Q: The target is a DUF1428 domain-containing protein from Alphaproteobacteria, or possibly one domain of it: MAFIDITVIPVRTADKAAYLEHSTLTTALFKAHGAVSVTETWGADVPEGKLTDFRRAVALQEGETVAVGWITWPDRATRDAGWEALMQDERMADVAPPFDGKRMIYGGFDLLSEV

The starting nanobody, numbered sequentially along its chain, is: QVQLVESGGGLVQAGGSLRLSCAASGRDVDEYSMGWFRQAPGKEREIVGAIMYFMDRTYYADSVRGRVTISRDYAQNTVYLQMNSLKPEDTAVYYCAATKPRRISLIRLLRGENYWGQGTQVTVSS

A model of the two together, with the target as the first chain:
């Protein structure tokens, strides 16, 4: 059963290119460690809600855009092993995210349905 | 530079539990991947476990997996090592470590490229 890691990230709009470069590298490494696919998106229509919204969820600041990404894994066991291996991968030694990690939201999700 | 001070060591009977603390100053613990290492007399320093810079994903050495837990307290700027079901072979000086800030990999931490605390002694009697 597929397992999905999701991130919601506040990224400075001026850093879009740096974010893409970062995600290109990490995508290659996630796939090398068993991910089926990695998708990264850039906020285009991210409205304010009445009670909550993506902006509030990450304490979005002026000059920032919400980026949402997800990693598809074949199963939970592969995902857990993949993260452990990735954390020890030499190619990750100097990788630093071009965004504020403190405001990132992340979680793992079981695939419920897909048509 | 981050400064690390361990505490909570002591003498405990086999089967017991201890919680070690690593208080950080100068920098926030949430900027670092952090780890706990130990060194028994006459042995090499070895990893016990680590926690990622962000996401709080953890890694544990096989020798302690299932018996230890690493956690952070951002408000107190502290990282903890909870150790349960202690064995005499867990007797060692325990060191807190932090690697280059804002790096998502644990590889530098695992290589020992770290800022180190002074260590705290844990002694497990039979």
């Amino acid at each position: 059963m597929a397992f999905i890691d999701i991130t919601v990230i506040p990224v400075r709009t001026a850093d879009k290119a740096a974010y893409l470069e970062h995600s290109t590298l990490t995508t290659a490494l996630f796939k090398a460690h068993g991910a089926v696919s990695v998708t990264e998106t850039w906020g285009a229509d991210v409205p304010e809600g009445k009670l909550t919204d993506f902006r509030r969820a990450v304490a979005l600041q002026e000059g920032e855009t919400v980026a949402v990404g997800w990693i598809t894994w074949p199963d939970r066991a592969t995902r857990d092993a993949g993260w452990e291996a990735l954390m020890q991968d030499e190619r990750m030694a100097d990788v630093a995210p071009p965004f504020d990690g403190k405001r990132m939201i992340y979680g793992g999700f079981d695939l419920l349905s897909e048509v | 530079q981050v400064q690390l001070v361990e505490s909570g060591g002591g003498l405990v009977q086999a089967g017991g539990s201890l919680r070690l603390s690593c208080a950080a100053s100068g920098r926030d613990v949430d900027e670092y991947s952090m780890g706990w290492f130990r060194q028994a007399p006459g042995k090499e320093r070895e990893i016990v476990g680590a926690i990622m810079y962000f996401m709080d994903r953890t890694y544990y050495a096989d020798s302690v997996r299932g018996r230890v837990t690493i956690s952070r307290d951002y408000a107190q700027n502290t990282v903890y090592l909870q150790m349960n079901s202690l064995k005499p072979e867990d007797t060692a000086v325990y060191y807190c470590a932090a690697t280059k800030p804002r790096r998502i990999s644990l590889i530098r931490l695992l290589r020992g490229e770290n800022y180190w605390g002074q260590g705290t002694q844990v002694t497990v009697s039979s």

A: Every structure and binding outcome here comes from computation, not measurement.

Q: The first variant combines Phe54Ile in CDR2 with Thr99Gly in CDR3. Phe54 rests against the target's Met104, while Thr99 has no steady contact. Is this a predicted improvement or a regression?

A: An improvement, so it becomes the parent sequence. Ile54 touches the target's Pro97, Phe99 and Gly101 as well as Met104, and Gly99 makes no lasting contact. A branched aliphatic side chain may fit this nonpolar patch better than a flat ring, though either replacement could be responsible.

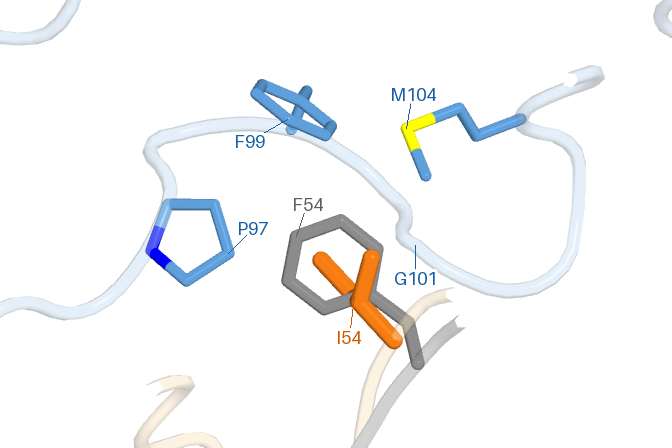
Phe54Ile beside the target's Pro97, Phe99, Gly101 and Met104, with the old side chain gray, the new one orange and target residues blue. Dashes in these pictures mark polar contacts in a single prediction; the discussion ignores those that don't recur across predictions.

Q: In CDR1, Asp28 now only grazes the target's Lys102. Could Asp28Leu cost the binder some of its grip?

A: No, the predicted grip stays as before, and the parent sequence is kept. Leu28 finds no steady partner, and so marginal a contact probably leaves little to lose.

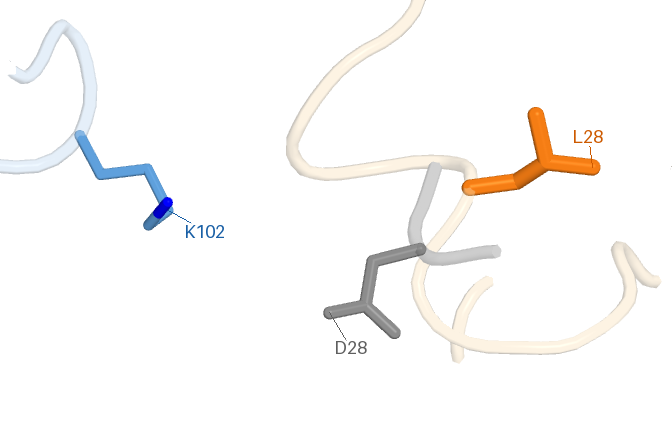
Asp28Leu with the target's Lys102.

Q: Ile107 in CDR3 lies against the target's Gln88 and Ala93. Does Ile107His weaken the interaction?

A: No, the modelled interaction is essentially unaffected, so Ile107 stays. His107 hydrogen-bonds to the backbone of Gln88 and touches the target's Glu90 and Ala93, but the binder's Arg111 loses its salt bridge to Glu90. Gain and loss may cancel.

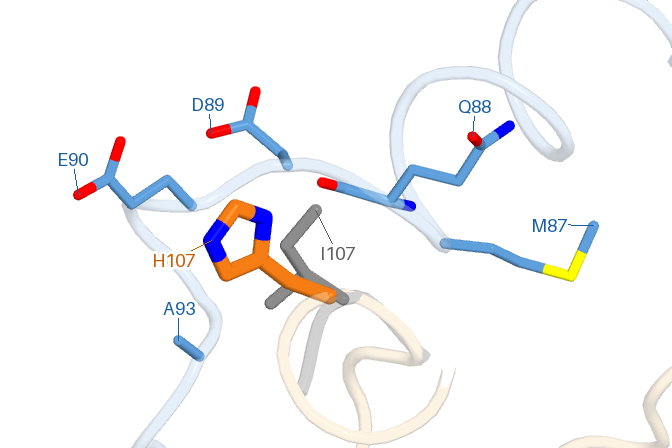
Ile107His among the target's Met87, Gln88, Asp89, Glu90 and Ala93.

Q: Met55 in CDR2 contacts the target's Trp83, Met104 and Tyr106, with a backbone hydrogen bond to the last. Arg108 in CDR3 forms a salt bridge with the target's Asp94. Is Met55Phe with Arg108Met a step forward or back?

A: A predicted step back, and both are dropped. Phe55 keeps the same neighbours but lacks the hydrogen bond, perhaps because a rigid ring adapts less easily than methionine. Met108 touches the target's Ala93 and cannot pair with Asp94. The binder's Lys100 and Arg103 take up that pairing, apparently without making up the loss.

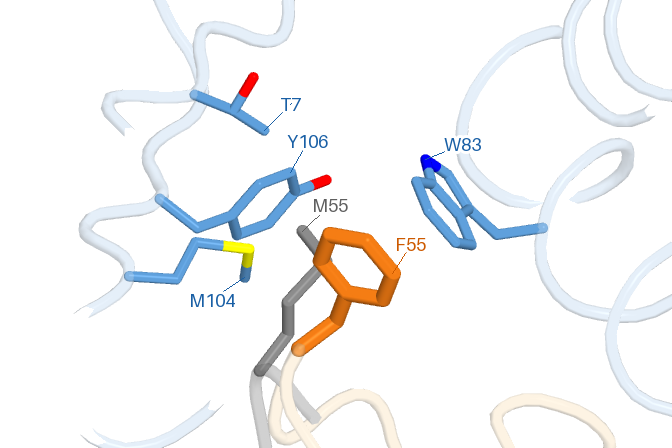
Met55Phe with the target's Thr7, Trp83, Met104 and Tyr106.

Q: Tyr59 in CDR2 leans on the target's Glu84 and Gln88. Could Tyr59Glu loosen the binder's hold?

A: Yes, the computed hold loosens, so Tyr59 stays. Glu59 has no steady contact. The binder also loses Met55's hydrogen bond and the salt bridge from its framework Arg65 to Glu84. Removing a broad ring and placing a negative charge near Glu84 plausibly unsettles this side of the interface.

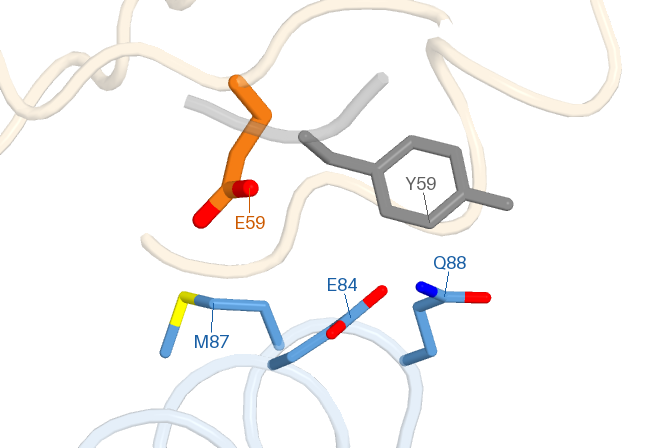
Tyr59Glu with the target's Glu84, Met87 and Gln88.

Q: In CDR3, Arg102 brushes the target's Val95, Ala96, Pro97 and Phe99, and Arg111 pairs with the target's Glu90. Do Arg102Ser and Arg111Ile together weaken the interaction?

A: Yes, the predicted interaction is far weaker, and neither is kept. Ser102 skims the first three residues but misses Phe99, while Ile111 has no steady partner. Losing a salt bridge and two positive charges beside an acidic stretch of the target is a likely cause, though each replacement's share is unknown.

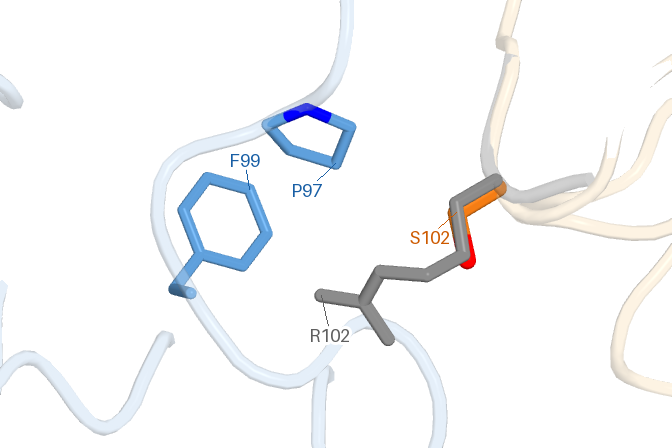
Arg102Ser with the target's Pro97 and Phe99.

Q: Arg57 in CDR2 lies on the target's Trp83 and pairs with its Asp80, although close to the like charge of its Arg79. Is Arg57Ser, together with Arg102Lys at that lightly touching CDR3 position, an improvement or a regression?

A: A predicted regression, leaving the parent sequence unchanged. Ser57 gives up Trp83 and Asp80 and only grazes the target's Met87. Lys102 in the binder keeps the positive charge but no longer reaches the target's Phe99. Either change could matter.

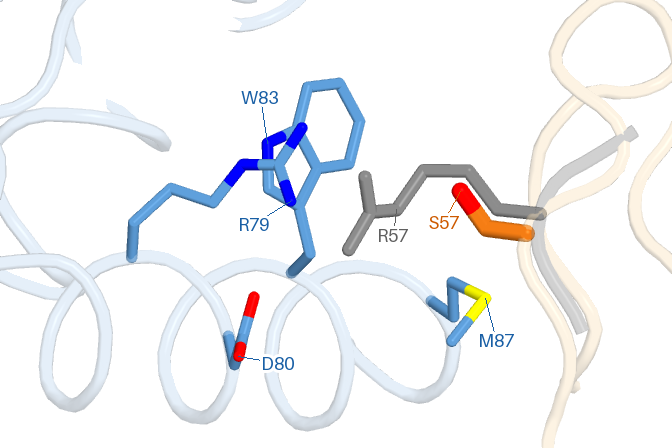
Arg57Ser with the target's Arg79, Asp80, Trp83 and Met87.

Q: Could Arg57Ser alone, at that same site by Trp83 and Asp80, cost the binder some grip?

A: Yes, the modelled grip loosens, so Arg57 stays. Ser57 settles against the target's Met87, but seems too short to replace arginine's contacts. These apparently outweigh any repulsion from the target's Arg79.

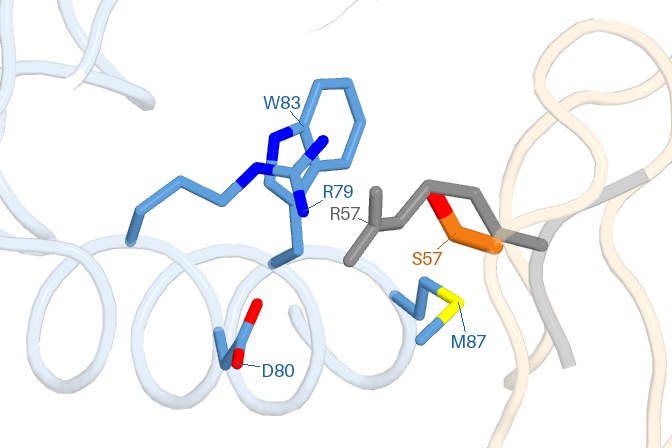
Arg57Ser as a single replacement, with the target's Arg79, Asp80, Trp83 and Met87.

Q: Arg102Leu and Arg108Val replace the arginine skimming the target's Val95 to Phe99 loop and the one paired with its Asp94. Does this weaken the interaction?

A: Yes, it is predicted to, and the variant is set aside. Leu102 makes only faint contact, and Val108 touches the target's Ala93 in place of the salt bridge. The binder's Lys100 picks up Asp94, but nonpolar side chains seem poor substitutes for at least one of these arginines.

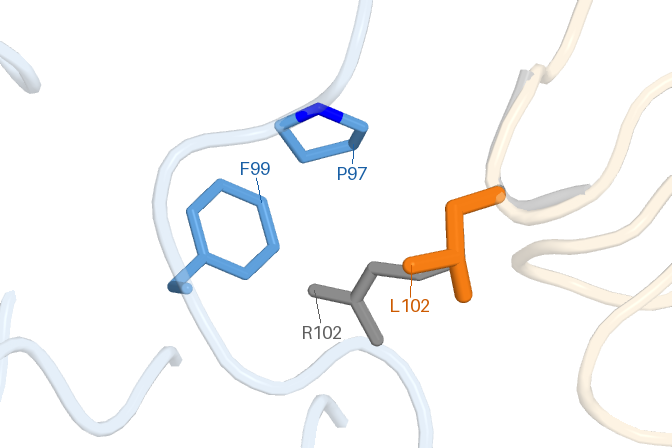
Arg102Leu with the target's Pro97 and Phe99.

Q: Asp30 in CDR1 touches the target's Lys102 and forms a salt bridge with it. Leu106 in CDR3 sits against the target's Met87, and their backbones share a hydrogen bond. Is Asp30Asn with Leu106Ile a gain or a loss?

A: A predicted gain, and this is the new parent sequence. Asn30 still touches Lys102, whose charge is now met by the binder's Asp28 and Glu31. Ile106 keeps both Met87 contacts and adds the target's Gln88. The rearranged charges, the wider packing or both may help.

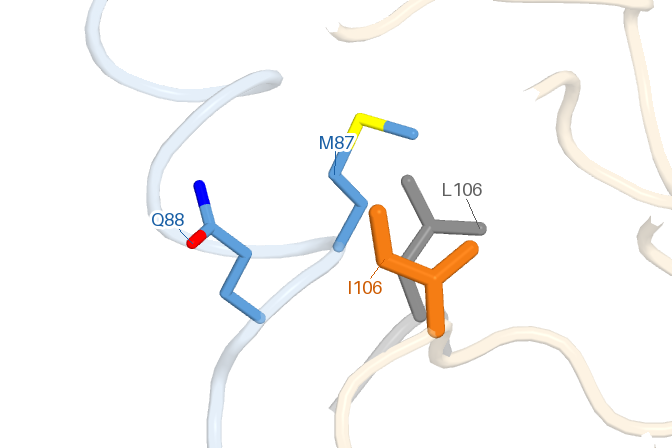
Leu106Ile with the target's Met87 and Gln88.

Q: Leu110 in CDR3 also touches the target's Gln88. Could Leu110Ile cost any grip?

A: No, the expected grip is unchanged, and Leu110 stays. Ile110 makes the same contact, suggesting that this spot accepts either branching pattern.

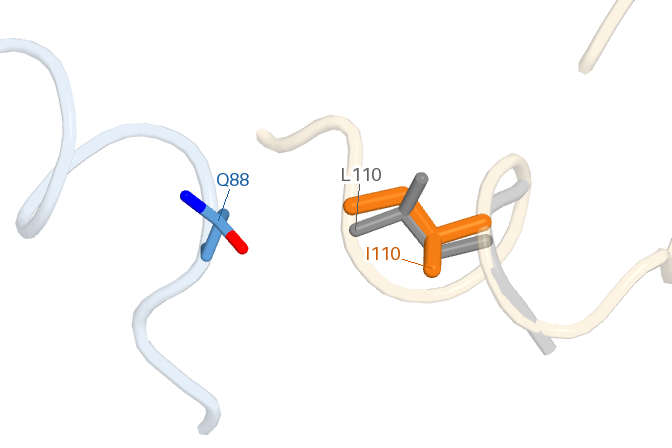
Leu110Ile with the target's Gln88.

Q: Does Ile107Val, trimming the side chain that meets the target's Gln88 and Ala93, weaken the interaction?

A: No, the predicted interaction tightens, and Val107 joins the parent sequence. It keeps both contacts and adds the target's Asp89 and Glu90. The binder's Ser105 also shifts its hydrogen bond from the backbone of the target's Met87 to that of Met92. The smaller side chain may let CDR3 sit closer.

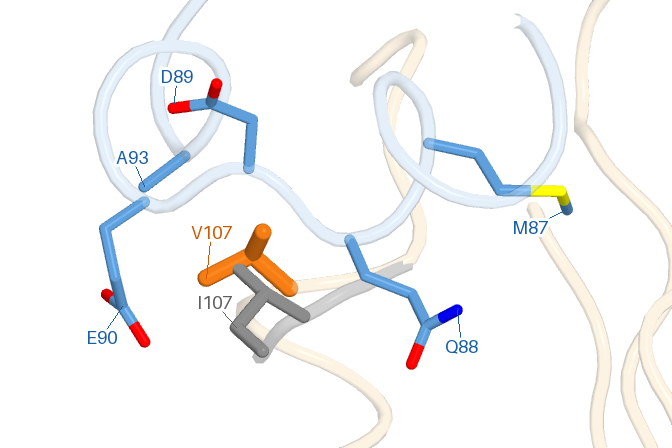
Ile107Val among the target's Met87, Gln88, Asp89, Glu90 and Ala93.

Q: Glu31 in CDR1 pairs with the target's Lys102, and Val107 nestles against its Gln88, Asp89, Glu90 and Ala93. Is Glu31Ala with Val107Glu an improvement or a regression?

A: A large predicted regression, so neither is kept. Ala31 has no steady contact, and the binder's Asn30 also lets go of Lys102. Glu107 loses Asp89 and brings its negative charge close to Glu90. The lost salt bridge and the new repulsion probably both contribute.

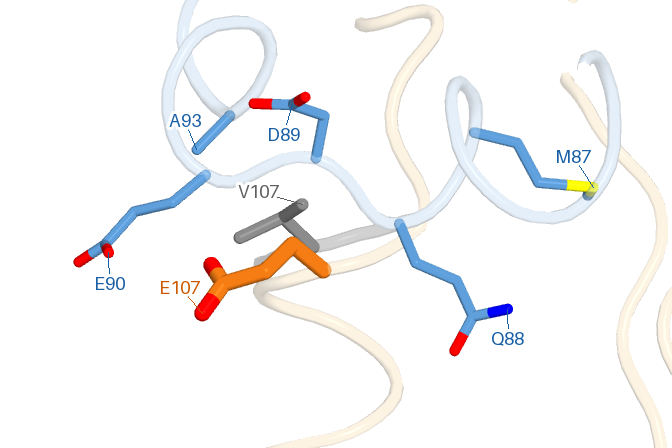
Val107Glu among the target's Met87, Gln88, Asp89, Glu90 and Ala93.

Q: The binder's Arg102 now hydrogen-bonds to the backbone of the target's Phe99. Ile104 in CDR3 touches the target's Met92 and Pro97 and shares a backbone hydrogen bond with its Val95. Could Arg102Lys with Ile104Tyr loosen the grip?

A: Yes, the computed grip loosens, and the parent sequence stands. The lysine loses the bond to Phe99. Tyr104 keeps the old contacts and adds more, including a hydrogen bond to the target's His22, so its contacts alone do not explain the decline. The missing arginine or the ring's bulk may be responsible.

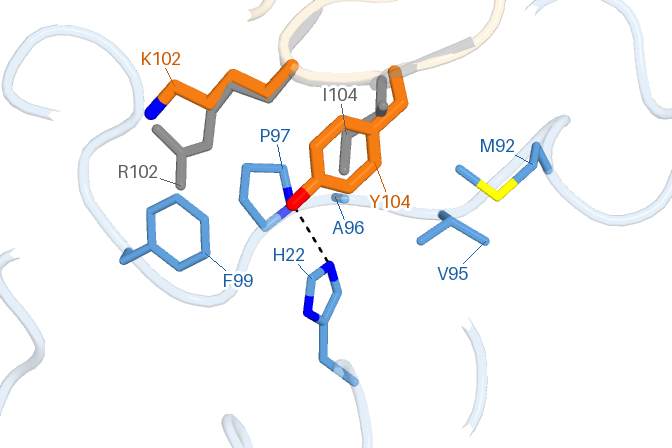
Ile104Tyr and Arg102Lys with the target's His22, Met92, Val95, Ala96, Pro97 and Phe99.

Q: Glu31 pairs with the target's Lys102, while Arg57 now lies on Trp83, near Arg79, without the Asp80 salt bridge. Do Glu31Arg and Arg57Pro weaken the interaction?

A: Yes, the modelled interaction weakens, and both are dropped. Arg31 pairs with the target's Asp100 and touches Lys102, but the binder's Asp28 and Asn30 lose that lysine. Pro57 contacts the target's Trp83 and Met87, while the binder's Tyr53 leaves the target's Pro97. Charge reversal may disturb CDR1, and proline may reshape CDR2.

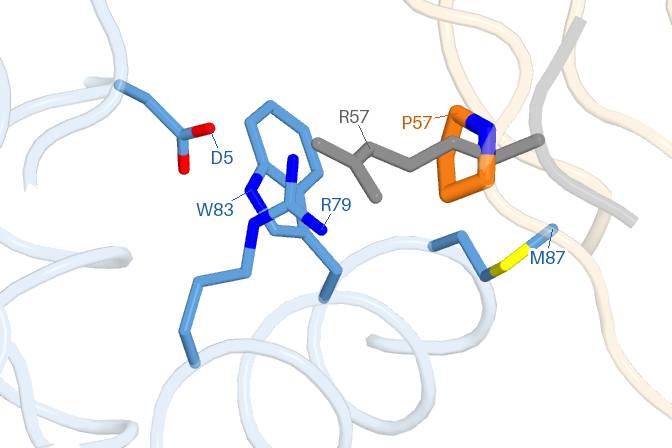
Arg57Pro with the target's Asp5, Arg79, Trp83 and Met87.

Q: Which design comes out best overall?

A: The one carrying Asp30Asn, Phe54Ile, Thr99Gly, Leu106Ile and Ile107Val. It is predicted to bind far better than the start, with a confidently modelled interface: QVQLVESGGGLVQAGGSLRLSCAASGRDVNEYSMGWFRQAPGKEREIVGAIMYIMDRTYYADSVRGRVTISRDYAQNTVYLQMNSLKPEDTAVYYCAAGKPRRISIVRLLRGENYWGQGTQVTVSS

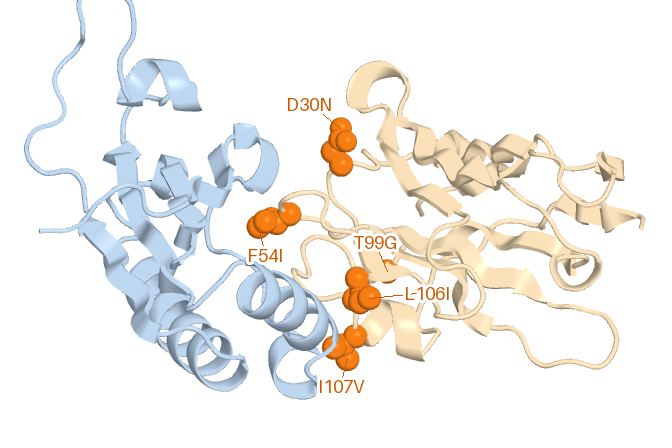
The final complex, with the target pale blue, the binder pale orange and the side chains that differ from the start as orange spheres.

Q: What does this target want from a binder?

A: The predictions favor flexible or branched nonpolar side chains at the centre. In CDR2, Ile54 covers the target's Pro97, Phe99 and Met104, and Met55 reaches Trp83 and Tyr106. In CDR3, Ile104, Ile106 and a compact Val107 follow the target's stretch from Met87 to Pro97, aided by backbone hydrogen bonds.

Around these, they favor the binder's long Arg57 on Trp83, its aromatic Tyr59 against Glu84 and Gln88, and an acidic CDR1 partner for the target's Lys102. They also favor keeping Arg102 by the target's Phe99, Arg108 by Asp94 and Arg111 by Glu90, although none of those three is tested alone. Binder positions 28 and 110 tolerate the replacements tried.

The clearest things to avoid are serine at binder position 57 and glutamate at 59. Less certainly, since they appear only in paired replacements, the predictions disfavor glutamate at 107, aromatic rings at 55 or 104, proline at 57 and loss of the acid at 31.